# Mutating a nanobody against a WbuC family protein

The target is a cupin fold metalloprotein of the WbuC family, from Hyphomicrobiales.

Target sequence: MIEGFTTVNPSVFTGEGDGVTVTAQAVAAVCTAAKLAPNGRARLILHHGADDILHEMIIALPPTSCDHPHINFRSGKSFMALSGRFAVMRFTDEGDLLPPVILDAAGKNAAIMMRLRTPVWHTIIPLEGEVAFLETNSGPFTGNFFAEWFPAEDGEREVYTENLRRAAREADTRS

Starting nanobody, numbered sequentially rather than by an antibody scheme: DVQLVESGGGLVQPGGSLRLSCAASESLSKFKNMAWYRQGPGEQRELVAVINSGGDTDYADSVKGRFTISRDNAKNMVYLLMSNLRPEDTAVYYCNRFRGEPWGQGTQVTVSS

Predicted structure:
């Protein structure tokens, strides 16, 4: 249970009332929920629903998270670090990794926010601490579009994912 | 190796309609995202419409409200229904996986009086 939020399911919590506030305790709680969630993430929904023209969510990721790389066709997207340290991984249409961008909630040798101004294939790799960030994008929500070049088979996918984690860690030590 | 063959293009007057078809040589259920693109004379190929495996769709602003993408996984077909066509819609239309390669021959759509 997270104060000020209604539980939709164990990984999804929606804000209530005229003004939705997010406390440090709420961020910590959604990070805890992310560790327990079957889908490996949890979120606080701040906007009114899928039809809202401004979508804002607090997303928490467990340390092993590597979501399927995806793209939002219509819009850019913003990430603002609220807890922990993570890498924004971006890819060409062919699946080639662009230089990772490190975000850190405390700003320690890293940015605190990134705006993807145009649609680009991306995913998030957690690096340190309990990772949570504000994600902002335009609505209405039209669905997620997942990269075809991400391996479908479990064995190949595990190798690919570990290579992404290695690339993120390497970028972190060189930033 | 999946082959994608576009058809249904032609000459049409402004305000008219066309339905483009895309036949796949293998099951479409293997592909998460299918798309239609177009390329006008001297222009870069641009995304027109996308559809994911769950049936969610999105469109370029220039065609929203006029074009409808759909897929029929049982028939291995992807469609683009185009209505209220304008001269600016004149292009070669291509079907592919969203942001995929390589490209087929496409089907020519010409909107002219």
């Amino acid at each position: 249970m997270i104060e000020g939020f209604t539980t939709v399911n164990p990984s999804v919590f929606t804000g209530e009332g005229d003004g939705v506030t997010v406390t440090a305790q709420a961020v910590a709680a959604v990070c805890t929920a992310a560790k327990l969630a079957p889908n490996g993430r949890a979120r606080l929904i701040l906007h009114h629903g899928a039809d809202d023209i401004l979508h804002e969510m607090i997303i928490a990721l467990p340390p092993t998270s590597c979501d399927h790389p995806h793209i939002n066709f219509r819009s850019g997207k913003s990430f603002m670090a609220l807890s922990g340290r993570f890498a924004v991984m971006r890819f060409t249409d062919e699946g080639d990794l662009l230089p990772p961008v490190i975000l850190d909630a405390a700003g320690k040798n890293a940015a605190i926010m990134m705006r993807l101004r145009t649609p680009v294939w991306h995913t998030i790799i957690p690096l340190e601490g309990e990772v949570a960030f504000l994600e902002t994008n335009s609505g209405p929500f039209t669905g997620n579009f997942f990269a075809e070049w991400f391996p479908a088979e479990d064995g190949e996918r595990e190798v690919y994912t570990e290579n992404l984690r290695r690339a993120a860690r390497e970028a972190d030590t060189r930033s | 190796d999946v082959q994608l063959v576009e058809s249904g293009g032609g000459l049409v007057q402004p305000g008219g309609s066309l339905r483009l078809s895309c036949a796949a040589s293998e099951s479409l259920s293997k592909f998460k995202n299918m798309a239609w693109y177009r390329q006008g004379p001297g222009e870069q190929r641009e995304l027109v419409a996308v559809i994911n495996s769950g049936g969610d769709t999105d469109y370029a602003d220039s065609v929203k409200g006029r074009f409808t993408i759909s897929r029929d996984n049982a028939k291995n077909m992807v469609y683009l229904l185009m209505s209220n066509l304008r001269p600016e819609d004149t292009a070669v239309y291509y079907c592919n996986r969203f942001r995929g390669e390589p490209w087929g021959q496409g089907t020519q759509v010409t909107v002219s009086s």

Every structure and binding outcome we discuss is computed, not measured.

Round 1. We begin with two mutations in the binder, T to I at position 57 in CDR2 and R to G at position 99 in CDR3. Against the target, this variant is predicted to perform worse than the parent, our best design so far. T57 only grazes target T142, whereas R99 lies against target I71 and forms a salt bridge with target D93. The variant has no reliable bound position. Losing the arginine is the likelier cause, though we cannot separate the two mutations.

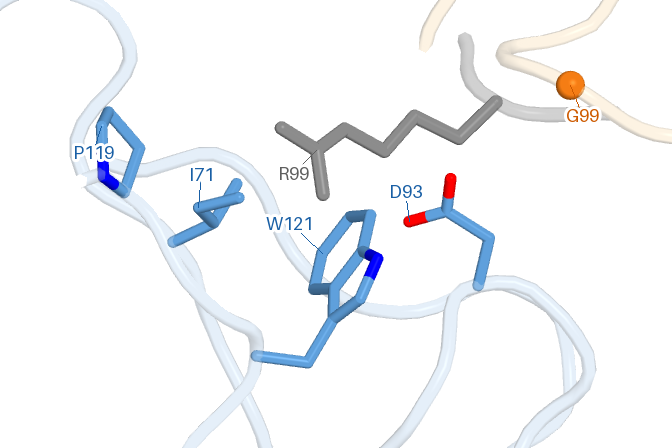
R to G at position 99, overlaid on the parent's pose near target I71, D93, P119 and W121, with the old side chain gray, the new residue orange and target residues blue. Throughout, dashed lines are the polar contacts of just the one model drawn; a bond that most other predictions lack is treated as absent in the text.

Round 2. Once D to M at position 58 is introduced, the modelled interaction with the target weakens. In the parent, this CDR2 aspartate rests against target F73 and T142, hydrogen bonds to the latter and pairs with target R74. With methionine, the binder cannot be placed with confidence. The polar contacts are no longer possible, but the trouble may simply be fitting a longer side chain among these neighbors.

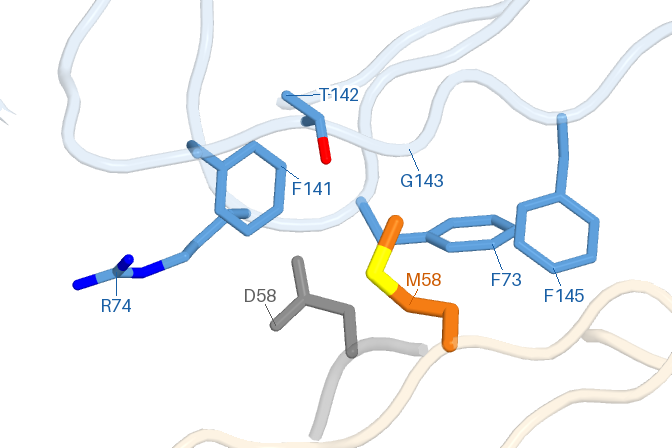
D to M at position 58, with target F73, R74, T142 and F145 among the residues drawn.

Round 3. What R to N at position 97 does to predicted binding is weaken it. This CDR3 arginine only brushes target E148, yet the variant has no convincing pose. Perhaps a long, positive side chain attracts the glutamate even without close contact, which a short, neutral asparagine cannot do.

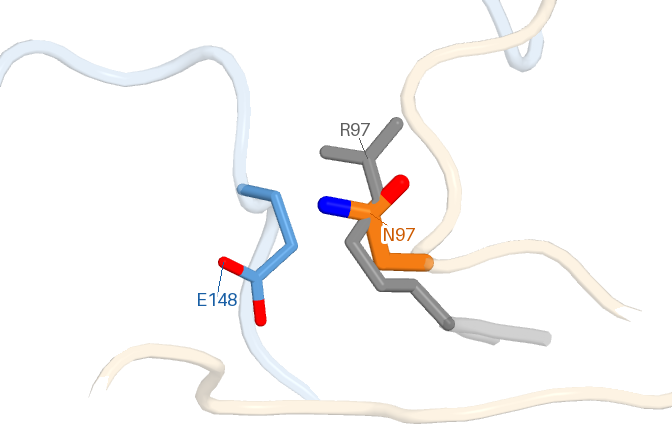
R to N at position 97, beside target E148.

Round 4. Next come N to Q at position 33 in CDR1 and Y to P at position 59 in CDR2. Against the target, the pair is expected to do worse than the parent. Binder N33 sits against target F145, hydrogen bonds to the backbone of target F146 and uses its own backbone to bond to target E148. Binder Y59 lightly touches target F73 and R74. No dependable pose emerges for the variant. Glutamine's extra carbon could misplace a hydrogen bond, proline could distort the strand, or both.

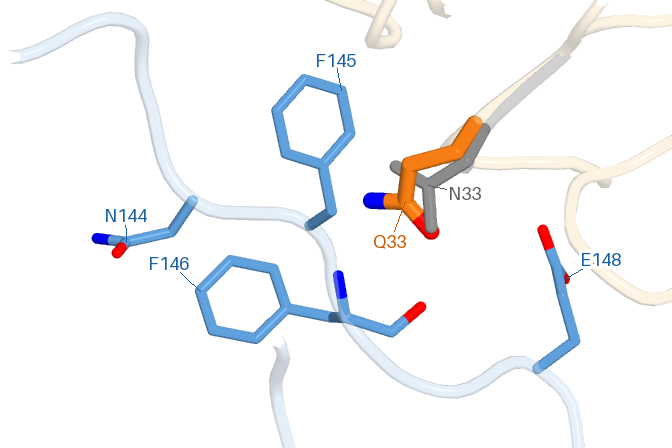
N to Q at position 33, overlaid on the parent's pose near target N144, F145, F146 and E148.

Round 5. Once N to Y at position 52 is introduced, the computed interaction weakens. The CDR2 asparagine hydrogen bonds to the backbone of target N144 and leans on target F145, while the tyrosine variant's placement is uncertain. A small amide probably suits this close approach to the target's main chain better than a bulky ring does.

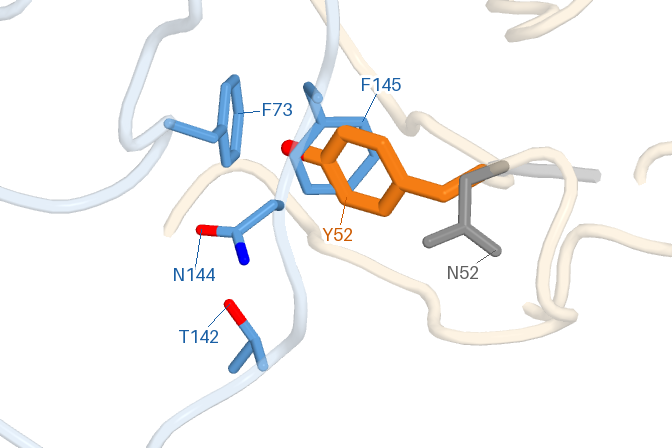
N to Y at position 52, overlaid on the parent's pose near target F73, T142, N144 and F145.

Round 6. The predicted effect of V to M at position 50 is to weaken binding. This CDR2 valine rests against the ring of target F145, and with methionine we again get no trustworthy pose. Both residues are hydrophobic, so the spot seems to call for a compact shape as well. The starting design is still the parent.

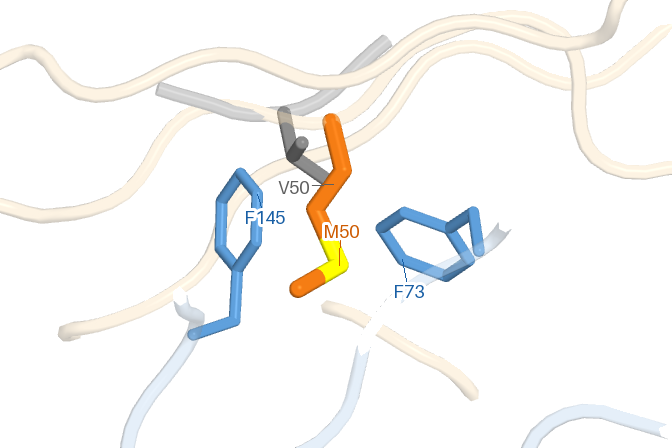
V to M at position 50, with target F73 and F145.

Round 7. Against the target, the variant with T to A at position 57 is predicted to perform better than the parent. The threonine grazes target T142, and the alanine grazes both that residue and target F145. So small a difference does not explain the gain, although a smaller side chain might let CDR2 settle more comfortably. We carry A57 forward.

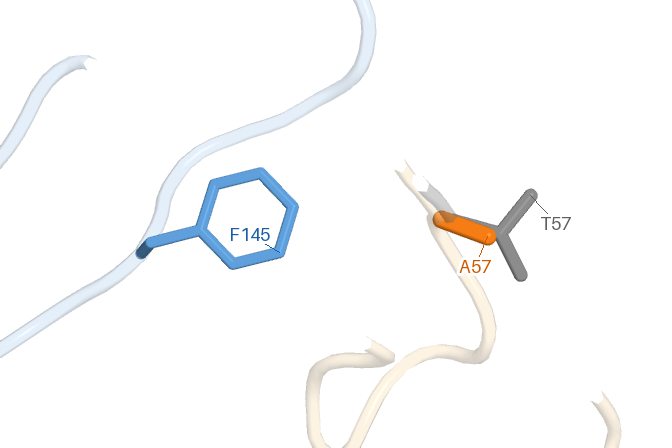
T to A at position 57, near target F145.

Round 8. Once F to Y at position 98 is introduced, the modelled interaction weakens. In the current parent, this CDR3 phenylalanine nestles against target F73 and W121. Tyrosine keeps target W121 but trades F73 for I71, which binder R99 now contacts too. The added hydroxyl may be unwelcome in this hydrophobic patch, nudging the ring away from an aromatic partner.

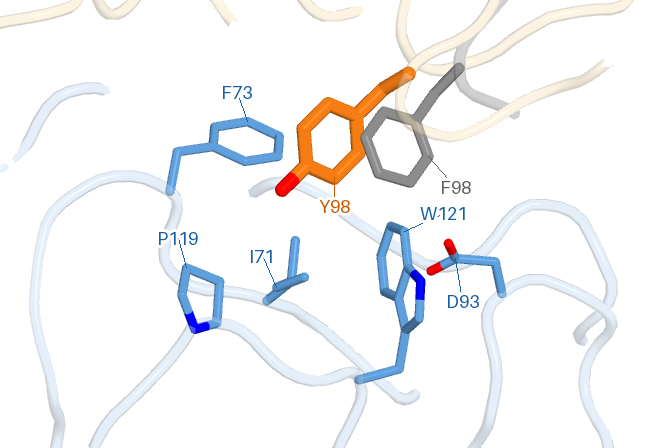
F to Y at position 98, among target I71, F73, D93, P119 and W121.

Round 9. What F to L at position 31 and I to N at position 51 together do to predicted binding is weaken it. Before and after, position 31 in CDR1 only skims target E148, and position 51 in CDR2 only skims target F145. Elsewhere, binder K32 loses its contact with target F146, while binder D58 gains one with target F73. The original hydrophobic residues may support the loops from within, but we cannot tell which matters more.

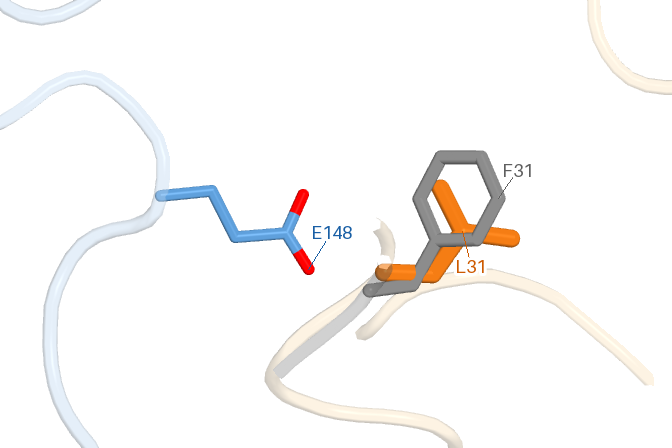
F to L at position 31, near target E148.

Round 10. Now we take I to M at position 51 with A to S at position 57. Against the target, this variant is expected to fare worse than the parent. Methionine keeps the isoleucine's faint contact with target F145. Serine still brushes target T142 but no longer F145, and binder D58 picks up target F73. These minor shifts in CDR2 leave the result unexplained.

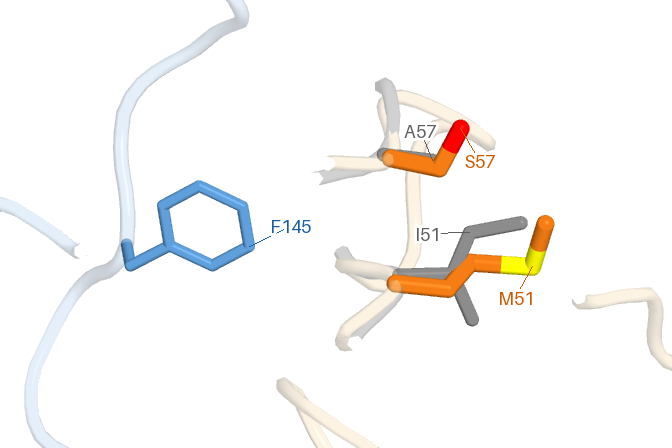
A to S at position 57 and I to M at position 51, with target F145.

Round 11. Once G to M at position 100 is introduced, the computed interaction strengthens. The CDR3 glycine has no lasting contact with the target, whereas methionine reaches target E148 and lies against it. Binder D58 gains contact with target F73 and binder R99 with target I71, although the backbone of binder N33 loses its hydrogen bond to target E148. The added packing plausibly outweighs that loss. M100 joins A57 in the parent.

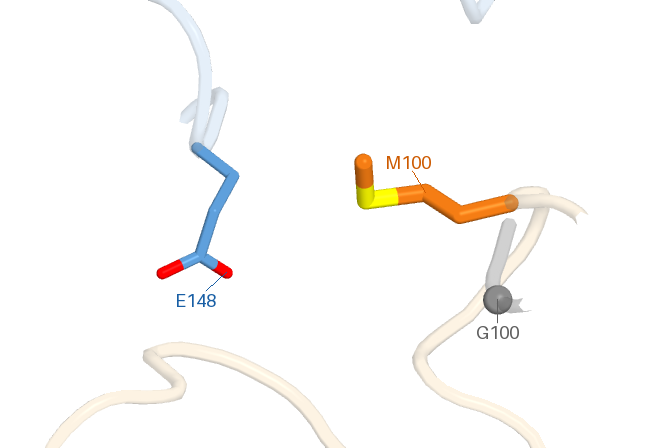
G to M at position 100, beside target E148.

Round 12. What A to T at position 57 and R to P at position 97 do to predicted binding is weaken it greatly. Position 57 grazes target T142 either way, but proline gives up the arginine's light contact with target E148. Further along CDR3, R99 comes away from target I71 and M100 from target E148, which suggests that proline reshapes the loop. Restoring the threonine also reverses an earlier gain, so both mutations may contribute.

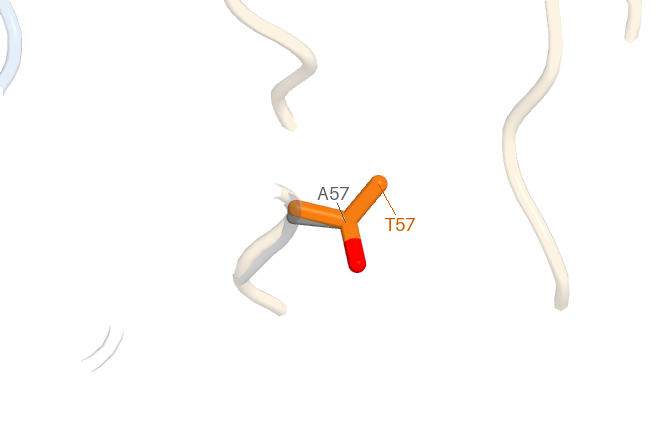
A to T at position 57, with no target residue close enough to be drawn.

Round 13. Against the target, the variant with R to K at position 99 is predicted to perform worse than the parent. Lysine preserves the packing and salt bridge with target D93, but lacks the arginine's contact with target I71 and its hydrogen bond to the backbone of target P119. Charge alone appears insufficient here: arginine's broad, flat tip can engage several partners at once.

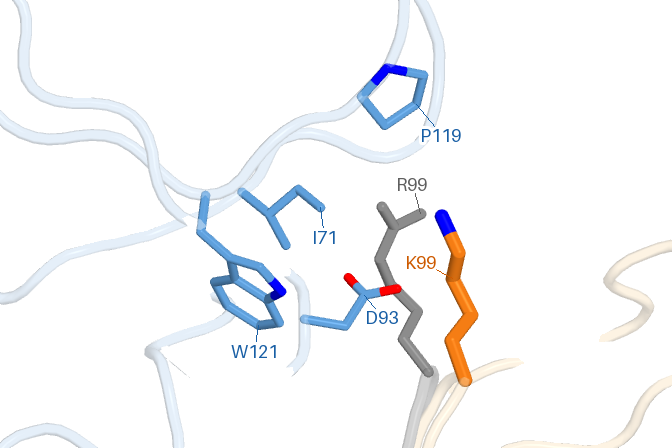
R to K at position 99, with target I71, D93, P119 and W121.

Round 14. Once F to Y at position 31 and N to D at position 52 are introduced, the modelled interaction weakens sharply. Tyrosine makes fuller contact with target E148 than phenylalanine does. Aspartate stays against target F145 but loses the hydrogen bond to the backbone of target N144, possibly because it lacks asparagine's donor group. Binder D58 gains target F145, but binder D56 leaves target G143, and target E148 loses both the backbone bond from binder K32 and the contact with binder M100. Either mutation could drive this rearrangement.

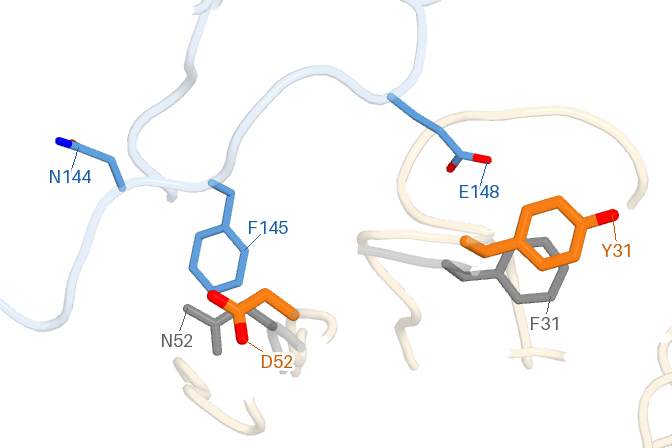
N to D at position 52 and F to Y at position 31, with target N144, F145 and E148.

Round 15. What D to K at position 58 does to expected binding is weaken it severely. The parent's aspartate pairs with target R74 and contacts target F73 and T142, while the lysine variant finds no reliable pose. Lysine is long, like the methionine of round 2, and it also brings a positive charge toward target R74. Crowding and repulsion may therefore add up.

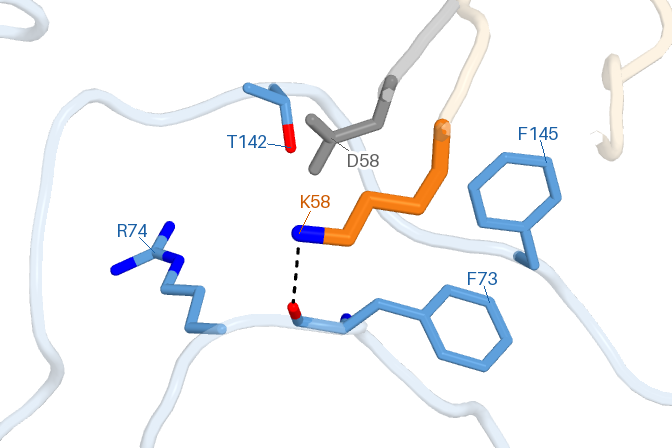
D to K at position 58, with target F73, R74, T142 and F145.

Round 16. Here we have N to F at position 52 and Y to L at position 59. Against the target, this variant is predicted to perform far worse than the parent. Phenylalanine cannot reproduce the asparagine's hydrogen bond to the backbone of target N144, and leucine replaces a ring that skims target F73 and R74. The variant cannot be positioned with any certainty. Round 5 makes us suspect the ring at position 52, though the leucine may share the blame.

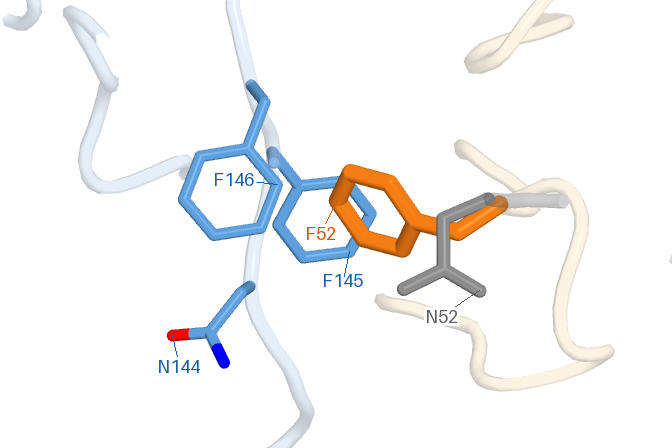
N to F at position 52, overlaid on the parent's pose near target N144, F145 and F146.

Round 17. Once D to G at position 58 and E to K at position 101 are introduced, the computed interaction strengthens. Glycine gives up the salt bridge to target R74 and the hydrogen bond to target T142, and just brushes target F73, T142 and F145. Position 101 in CDR3 has no persistent target contact before or after, while binder R99 gains one with target W121. The contacts do not readily explain the improvement. Glycine might relieve crowding, or lysine might suit a site bearing the target's acidic D93 and E148, but neither is tested alone. We carry both forward.

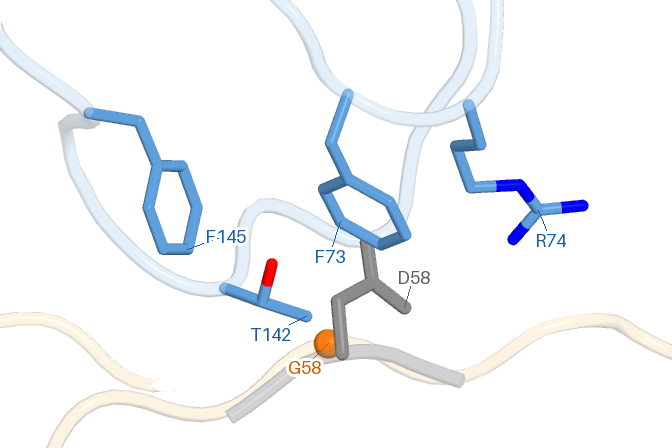
D to G at position 58, with target F73, R74, T142 and F145.

Round 18. What K to I at position 32 does to predicted binding is leave it about as it is. The CDR1 lysine lies against target H68, F146 and E148, and its backbone hydrogen bonds to that glutamate. Isoleucine retains only the packing against target E148, which binder M100 now loses. The contacts do not explain why this costs so little. With no clear gain, we keep K32.

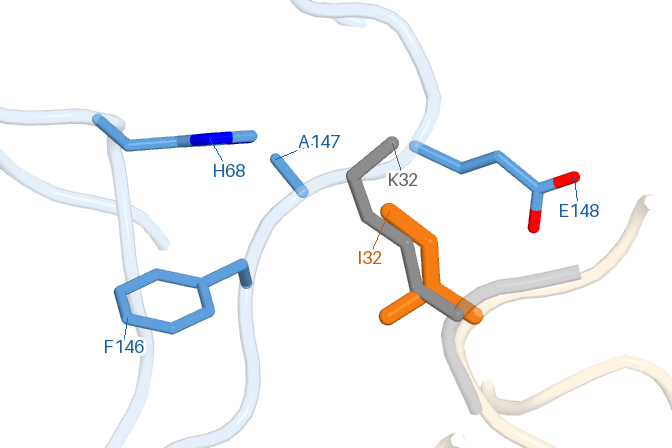
K to I at position 32, with target H68, F146, A147 and E148.

The best design overall comes from round 17 and carries T to A at position 57, D to G at position 58, G to M at position 100 and E to K at position 101. It is predicted to bind far better than the starting nanobody, and its interface is modelled with confidence.

Final sequence: DVQLVESGGGLVQPGGSLRLSCAASESLSKFKNMAWYRQGPGEQRELVAVINSGGDAGYADSVKGRFTISRDNAKNMVYLLMSNLRPEDTAVYYCNRFRMKPWGQGTQVTVSS

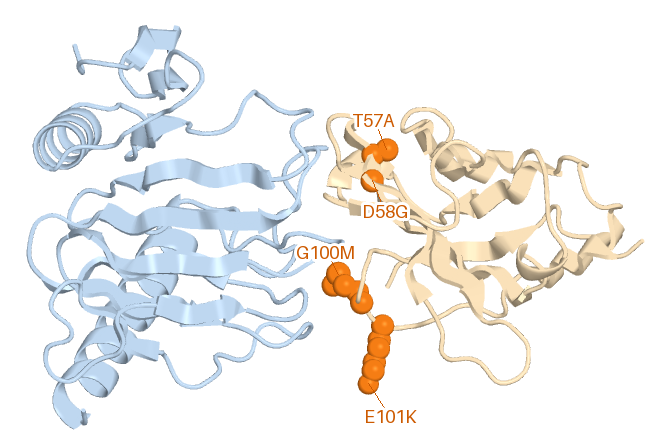
The whole final complex, with the target pale blue, the binder pale orange and the side chains that differ from the start as orange spheres.

So what does this target want from a binder? The site is made of loops, and on the patch formed by target I71, F73, D93 and W121 the predictions favor two CDR3 residues: phenylalanine at 98 for hydrophobic packing, and arginine at 99 for packing plus a salt bridge. Even tyrosine and lysine, their close relatives, fall short. Around target E148, they favor methionine at binder position 100 and arginine at 97, which forms a salt bridge with that glutamate in the final model.

Along target N144 to F146, the predictions favor keeping the binder's asparagines at 33 and 52 to bond with the target's backbone, and a compact valine at 50 against target F145. They also favor alanine at binder position 57, and glycine at 58 together with lysine at 101, while position 32 tolerates isoleucine. What they discourage is a long side chain at 50 or 58, especially a positive one at 58, and a ring at 52. On the weaker evidence of paired mutations, they also argue against aspartate at 52, proline at 59 or 97, and replacing the binder's F31 or I51.